# Side-chain swaps in a nanobody against a Bradyrhizobium terminase

The target was a terminase from Bradyrhizobium, possibly a single domain of it: MTTPKPPSHLSRTAKTWWRQVHDGYDLDEHHRHLLRLACESMDEAEKARAALASEGHVVVDRFGCQKESPWCGIEHKAQNRFRILCRELGLDVQQGDGPRMPRDATYGTRR

The starting nanobody, numbered sequentially rather than by an antibody scheme, was: EVQLVESGGGLVQAGGSLRLSCVASGIIVSLNAMAWYRQPPGNERDWVATIFKESTWYADSVKGRFTVSRDNAKNTLYLQMNSLEPEDTATYYCWDYNNGIWGQGTLVTVSS

Predicted structure:
């Protein structure tokens, strides 16, 4: 059988990464699920980043008061979740860079 | 500080049902990707179910029998387990993908 198809709702970038990971590794059910969540987290972080680029990190509420954009929290949570999922998959992730191919095929356990 | 506390485990007859709870503090369950895992005696931890936003996912071994859900008012994650079999005997753990945190676990024993 060929590489499992990426879920249809993922972005083009996330689908490309899905295929790259499957090209390099034979994932069991659990790791495929982890990769799915990682891809979804990547897309959510990018959506939040784009919103912040458009709106800025500070928004004005209906009373004229400045407050932090809700997208800041969303981005942070998505990035942190992505980092944890990549670590569980044995992938190397750097701040500001996109996902990289795994350096080793380690099932979610660390030394 | 994030803390997950599982409860609801116990002894149940095969074919029976049980609902597990995971009460969370330090996070908002509805905003995170949350999961249930289980560790059968003498075996590795196995993924059971995940809930994130409006989506749920299940391991093939539990599809149709188990349902993951949450109650936002109580900040609690649930696992409804129906049609239990002896092979479902395990310690069940709550997991928060956003913070990488496990609960302490709750033991489920399914007798013949």
């Amino acid at each position: 059988m060929t590489t499992p198809k990426p879920p249809s709702h993922l972005s083009r970038t996330a689908k490309t990464w899905w295929r790259q990971v499957h090209d390099g590794y034979d994932l069991d059910e659990h790791h495929r699920h982890l990769l799915r969540l990682a891809c979804e987290s990547m897309d959510e972080a990018e959506k939040a980043r784009a919103a912040l680029a458009s709106e800025g990190h500070v928004v004005v509420d209906r009373f004229g008061c400045q407050k932090e954009s809700p997208w800041c929290g969303i981005e942070h949570k998505a990035q942190n979740r992505f980092r944890i999922l990549c670590r569980e998959l044995g992938l190397d992730v750097q701040q500001g860079d996109g996902p990289r191919m795994p350096r080793d095929a380690t099932y979610g356990t660390r030394r | 500080e994030v803390q997950l506390v599982e409860s609801g485990g116990g002894l149940v007859q095969a074919g029976g049902s049980l609902r597990l709870s995971c009460v969370a503090s330090g996070i908002i369950v509805s905003l995170n990707a949350m999961a249930w895992y289980r560790q059968p005696p003498g075996n590795e931890r196995d993924w059971v179910a995940t809930i994130f936003k409006e989506s749920t996912w299940y391991a093939d071994s539990v599809k149709g029998r188990f349902t993951v859900s949450r109650d936002n008012a109580k900040n609690t994650l649930y696992l409804q387990m129906n049609s239990l079999e002896p092979e479902d005997t395990a310690t069940y753990y709550c997991w928060d993908y956003n913070n990488g945190i496990w609960g302490q676990g709750t033991l489920v024993t399914v007798s013949s």

All structures and outcomes described here were computed predictions, not laboratory measurements.

1. The binder swaps W57E and N98Q were predicted to weaken binding relative to the starting design, which served as the reference. In CDR2, W57 had rested against target H33, R36 and L37, while N98 in CDR3 had hydrogen-bonded to target R81. The variant could not be placed reliably, so the loss of aromatic surface or of hydrogen-bond geometry could only be suspected.

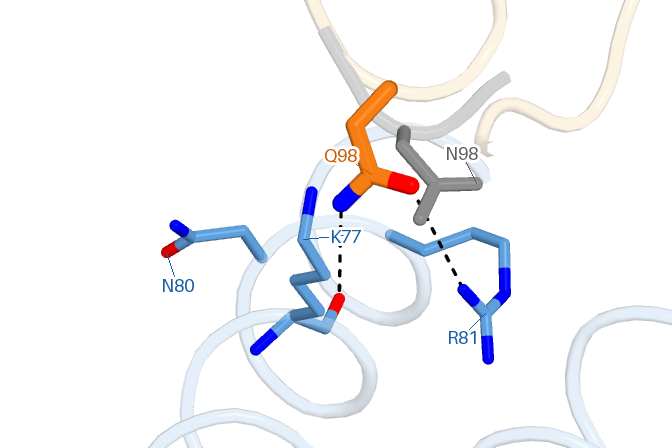
N98Q is shown with target K77, N80 and R81, with the old side chain gray, the new one orange and target residues blue. In every panel, a dashed line is a polar contact in that particular model; only those that persist from model to model count as bonds in the text.

2. F52R with N99L was strongly disfavored by the calculation. Binder F52 had lain against target R81, and N99 had only grazed target I84. No dependable complex emerged, but setting one arginine against another plausibly introduced repulsion.

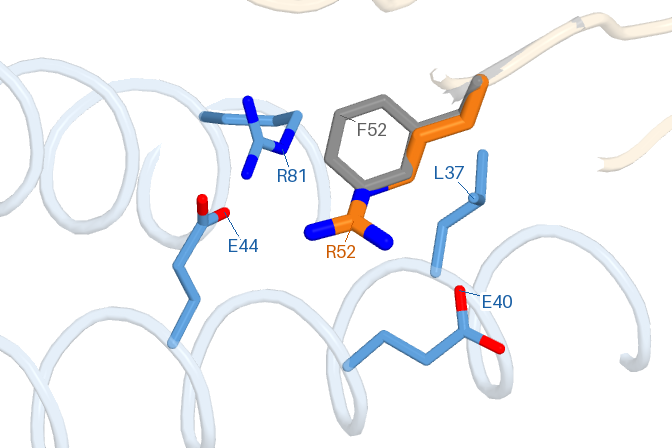
F52R is overlaid on the reference pose near target L37, E40, E44 and R81.

3. The pair T50H and Y97W ranked lower than the reference. Binder T50 had hydrogen-bonded to target H33, and Y97 had sat among target L34, L37, R81 and L85. Both replacements were larger and may have crowded these sites, although their contacts remained uncertain.

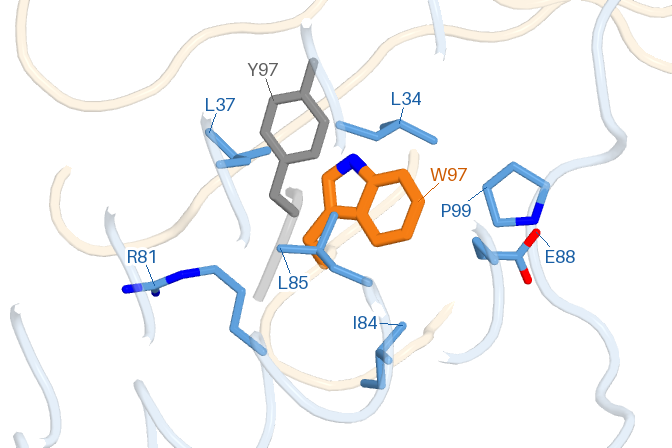
Y97W is shown with target L34, L37, R81 and L85.

4. Combining Y97W with G100V was predicted to weaken binding greatly. The swaps enlarged the ring facing the target's leucines and put a branched side chain where glycine had just reached target I84. With no credible pose, crowding by tryptophan could not be separated from a loss of CDR3 flexibility.

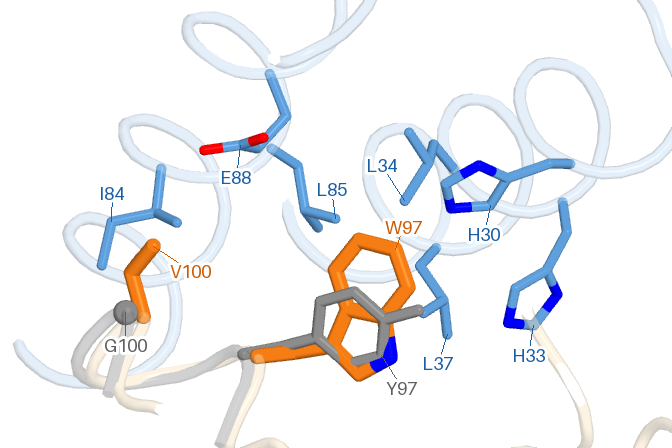
Y97W and G100V are superimposed on the reference pose beside target L34, L37, I84 and L85.

5. I28P and F52Y were predicted to be harmless, but brought no advantage and were not kept. Binder position 28 made no lasting target contact with either residue. Y52 retained the packing against target R81, hydrogen-bonded to it and reached target L37. These gains were perhaps offset elsewhere, as binder Y97 lost contact with the same two residues and binder D60 lost its backbone hydrogen bond to target E29.

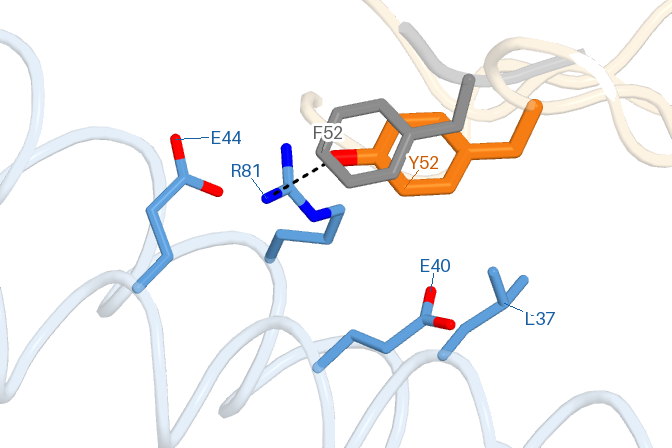
F52Y appears with target L37, E40, E44 and R81.

6. With W57Y and N98W, the design ranked far lower. The first swap shrank the ring covering target H33, R36 and L37; the second replaced a compact hydrogen-bond partner of target R81 with a bulky indole. The new arrangement was too uncertain to show which mattered.

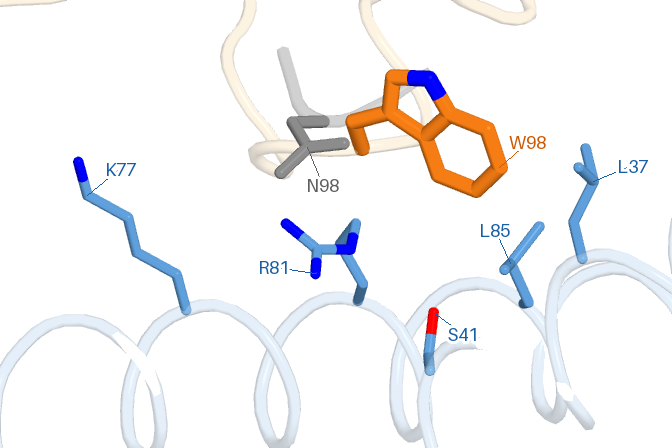
N98W is shown near target K77, R81 and L85.

7. N98W together with G100F was predicted to be very harmful. Large rings replaced the small binder residues beside target R81 and I84, and no reliable pose resulted. This stretch of CDR3 may have had little room for bulk.

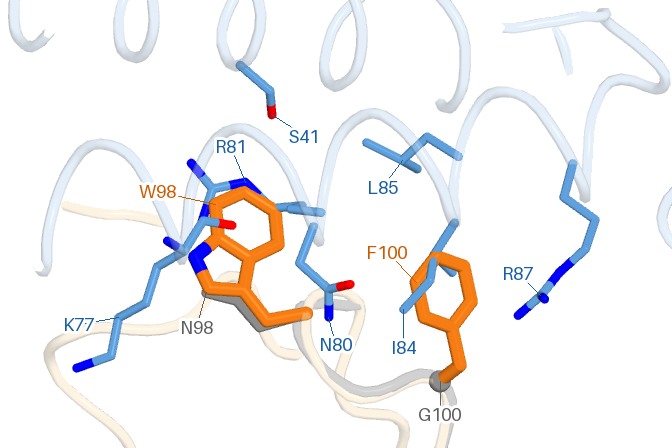
N98W and G100F are laid onto the reference pose near target K77, N80, R81 and I84.

8. F52L and W95E left the ranking essentially unchanged and were not adopted. Binder L52 still touched target R81, suggesting that this contact did not require a ring. W95 had skimmed target I84 and E88, whereas E95 brought a like charge near E88. New contacts from binder L31 to target K77 and from binder Y97 to target E88 may have compensated.

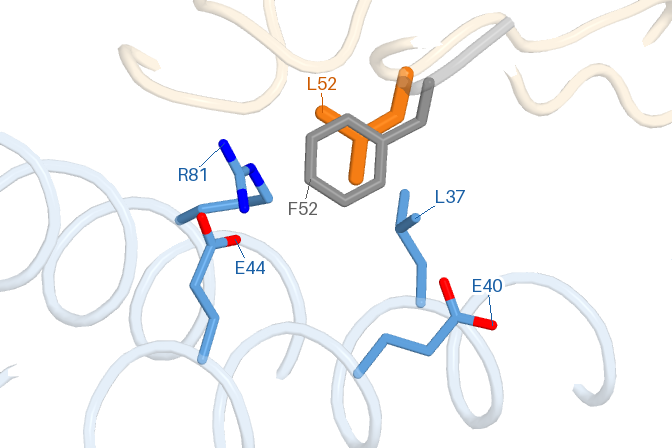
F52L appears beside target L37, E40, E44 and R81.

9. The calculation heavily disfavored Y97R with G100Y. A charged side chain replaced the ring among the target's leucines, and a large ring replaced the glycine near target I84. Burying charge or crowding the loop could each have been costly, but no trustworthy structure distinguished them.

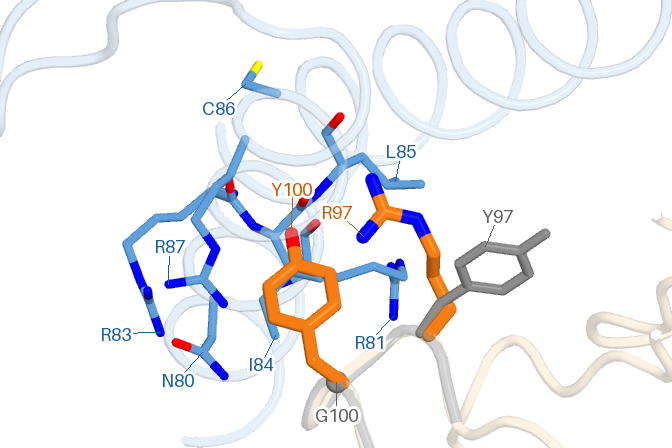
Y97R and G100Y are overlaid on the reference pose with target R81, I84, L85 and R87.

10. F52W and Y97F were predicted to strengthen binding, and this design became the reference. Where binder F52 had met only target R81, W52 also spanned L37 and E40. F97 kept the tyrosine's contacts with target L34, L37, R81 and L85. Broader packing and removal of a hydroxyl from a largely nonpolar site were both plausible benefits, but neither swap was tested alone.

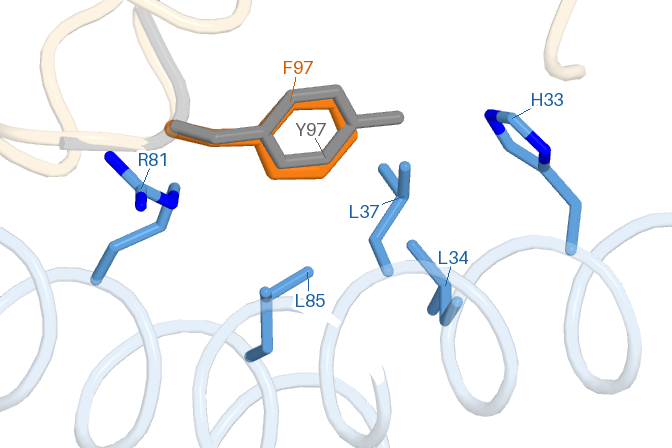
Y97F is shown among target L34, L37, R81 and L85.

11. A59S and F97P ranked far below the new reference. Serine, like alanine, only brushed target E29. Proline retained target R81 but lost L34, L37 and L85, and binder W57 also lost L37. Although binder W95 gained contact with target L85, uncovering the leucine patch was the likeliest explanation.

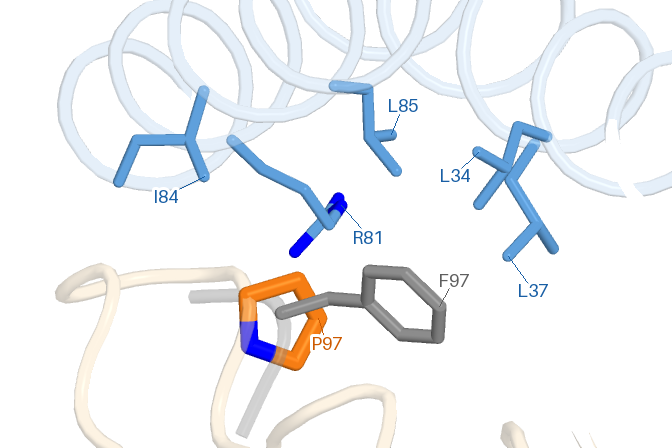
F97P is shown with target L34, L37, R81 and L85.

12. N98W with N99Q was predicted to weaken binding sharply. The binder's asparagines had supplied a hydrogen bond to target R81 and a glancing contact with target I84, respectively. As with the earlier W98 variants, no convincing pose was found, which suggested a poor fit for tryptophan, though another swap always accompanied it.

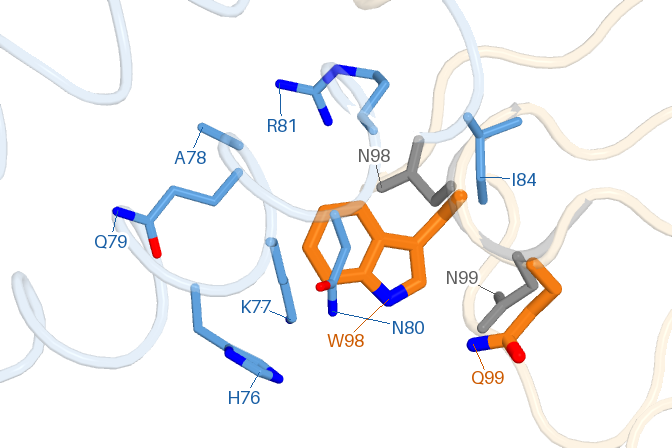
N98W and N99Q are superimposed on the reference pose near target K77, N80, R81 and I84.

13. A59R and G100Q were strongly disfavored. The original binder residues had only marginal contacts, with target E29 and I84 respectively, and the variant's placement was uncertain. The contacts therefore did not explain the result.

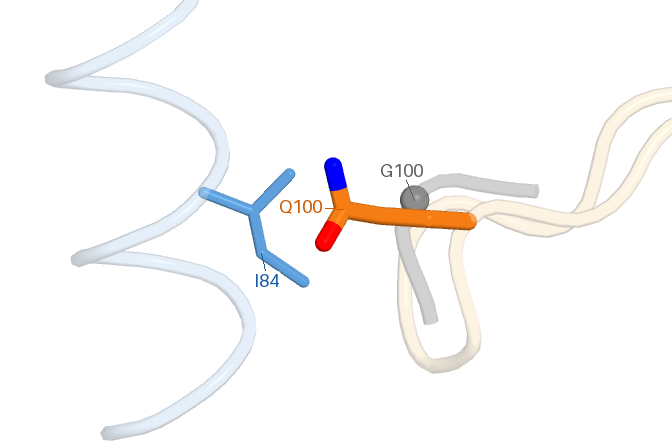
G100Q appears beside target I84.

14. Introducing W52E and N99E was predicted to be very harmful. Binder W52 had covered target L37, E40 and R81, while N99 lay at the edge of target I84. No reliable pose was obtained, but glutamate at 52 would have sacrificed that broad surface and might have been repelled by target E40.

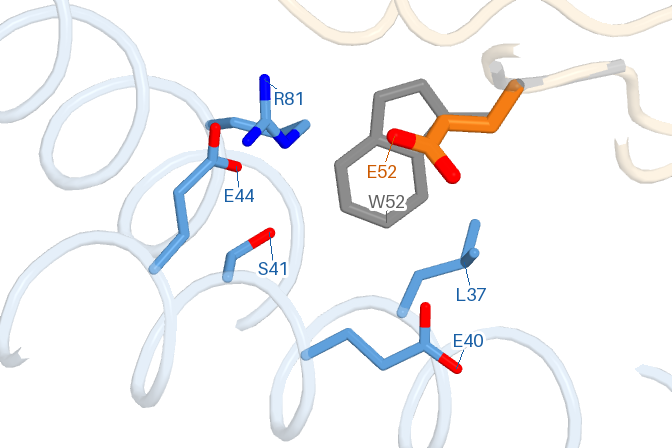
W52E is laid onto the reference pose with target L37, E40, E44 and R81.

15. K53R and W57Y ranked about level with the reference, which was retained. Arginine preserved the lysine's salt bridge to target E44. Y57 held target H33 and R36 but no longer reached L37, while binder W47 and W52 lost target E29 and E40, respectively. These conservative swaps apparently preserved enough of the interface.

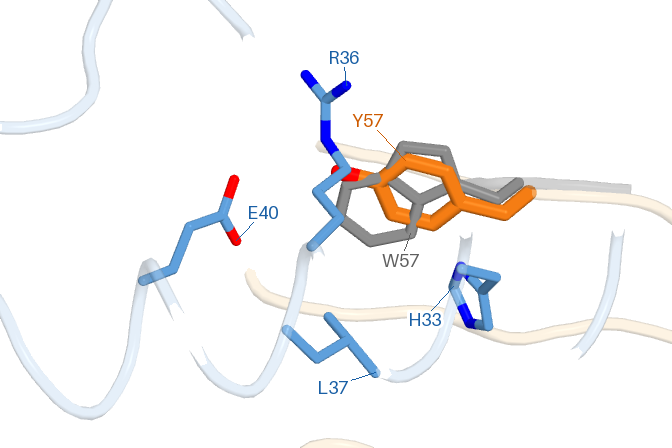
W57Y is shown with target H33, R36, L37 and E40.

16. T50Q with W95N ranked far lower. In the reference, binder T50 hydrogen-bonded to target H33, and W95 leaned on target E88. Glutamine may have been too long for the first site, or asparagine too small for the second, but the variant had no dependable pose to confirm either.

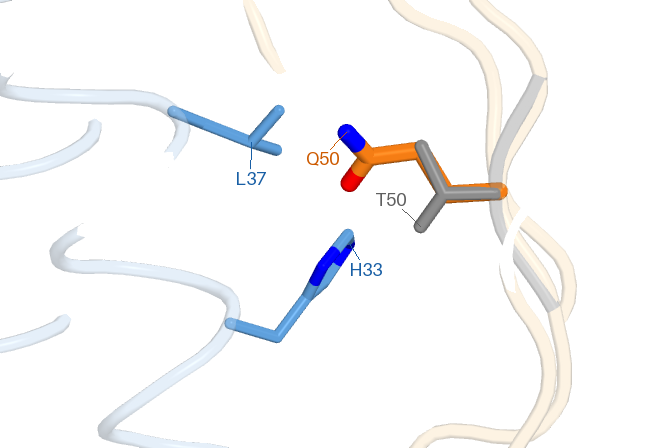
T50Q is overlaid on the reference pose beside target H33 and L37.

17. W57Y and N98D were favored by the calculation, and both were carried into the reference. Y57 again kept target H33 and R36 without L37. Whereas N98 had hydrogen-bonded to target R81, D98 formed salt bridges with target K77 and R81, packed against R81 and made a backbone hydrogen bond to target N80. Binder N32 gained a hydrogen bond to target K77, while binder W47 and F97 lost target E29 and R81, respectively. Since the pair containing W57Y had been neutral in step 15, charge complementarity seemed the likelier cause, although N98D was never isolated.

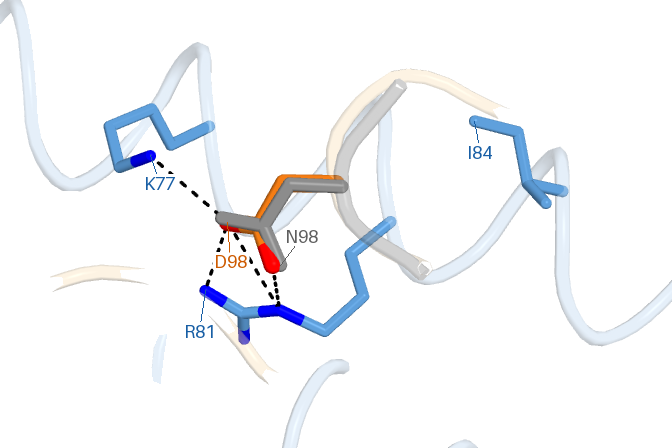
N98D is shown with target K77, R81 and I84.

18. T50Y and G100S were predicted to weaken binding greatly and were discarded. Y50 hydrogen-bonded to the backbone of target H33, the threonine's former partner, and touched both H33 and L37; S100 met target I84 more fully than glycine had. Binder Y57 gained a hydrogen bond to target R36 and binder K63 a salt bridge to target E29, while binder W95 lost target E88. These changes, mostly gains, did not account for the decline, though strain from the larger side chains was possible.

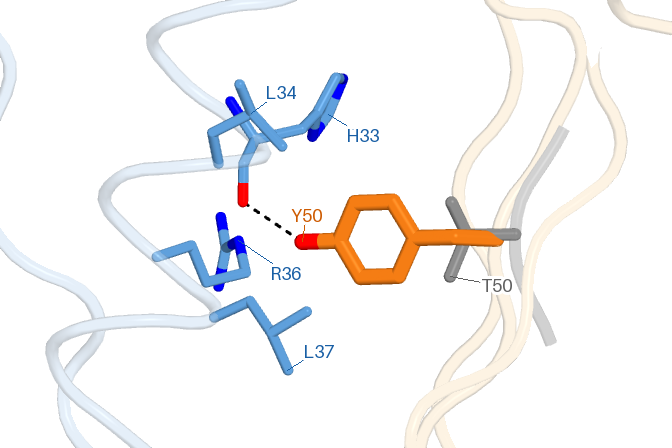
T50Y appears with target H33, L34, R36 and L37.

The best design came from step 17 and carried F52W, W57Y, Y97F and N98D. It ranked far above the start, and its interface was predicted with moderate confidence. Its sequence was: EVQLVESGGGLVQAGGSLRLSCVASGIIVSLNAMAWYRQPPGNERDWVATIWKESTYYADSVKGRFTVSRDNAKNTLYLQMNSLEPEDTATYYCWDFDNGIWGQGTLVTVSS

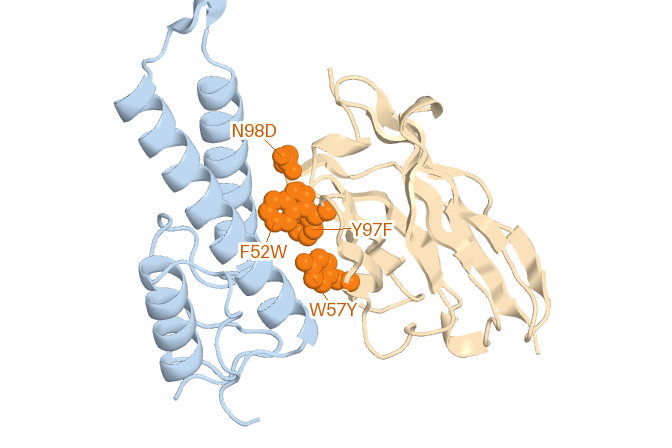
The final complex is shown with the target pale blue, the binder pale orange and side chains differing from the start as orange spheres.

Overall, the predictions favored aromatic packing on the target's helices, flanked by complementary charges. At the center, they preferred a binder with phenylalanine at 97 against target L34, L37 and L85, together with tryptophan at 52 across target L37, E40 and R81. Around these, the best design placed aspartate at 98 toward target K77 and R81, a basic residue at 53 toward target E44, and an aromatic ring at 57 over target H33 and R36. Binder T50 and W95 met target H33 and E88, respectively, while the untested framework residues Y37, W47 and D60 covered target E29, H30 and H33.

The predictions disfavored designs with larger residues at binder positions 50 or 100, a charge at 52, tryptophan at 98, or proline, arginine or tryptophan at 97. Because every step paired two swaps, these cautions applied to the combinations tried and only tentatively to each residue alone.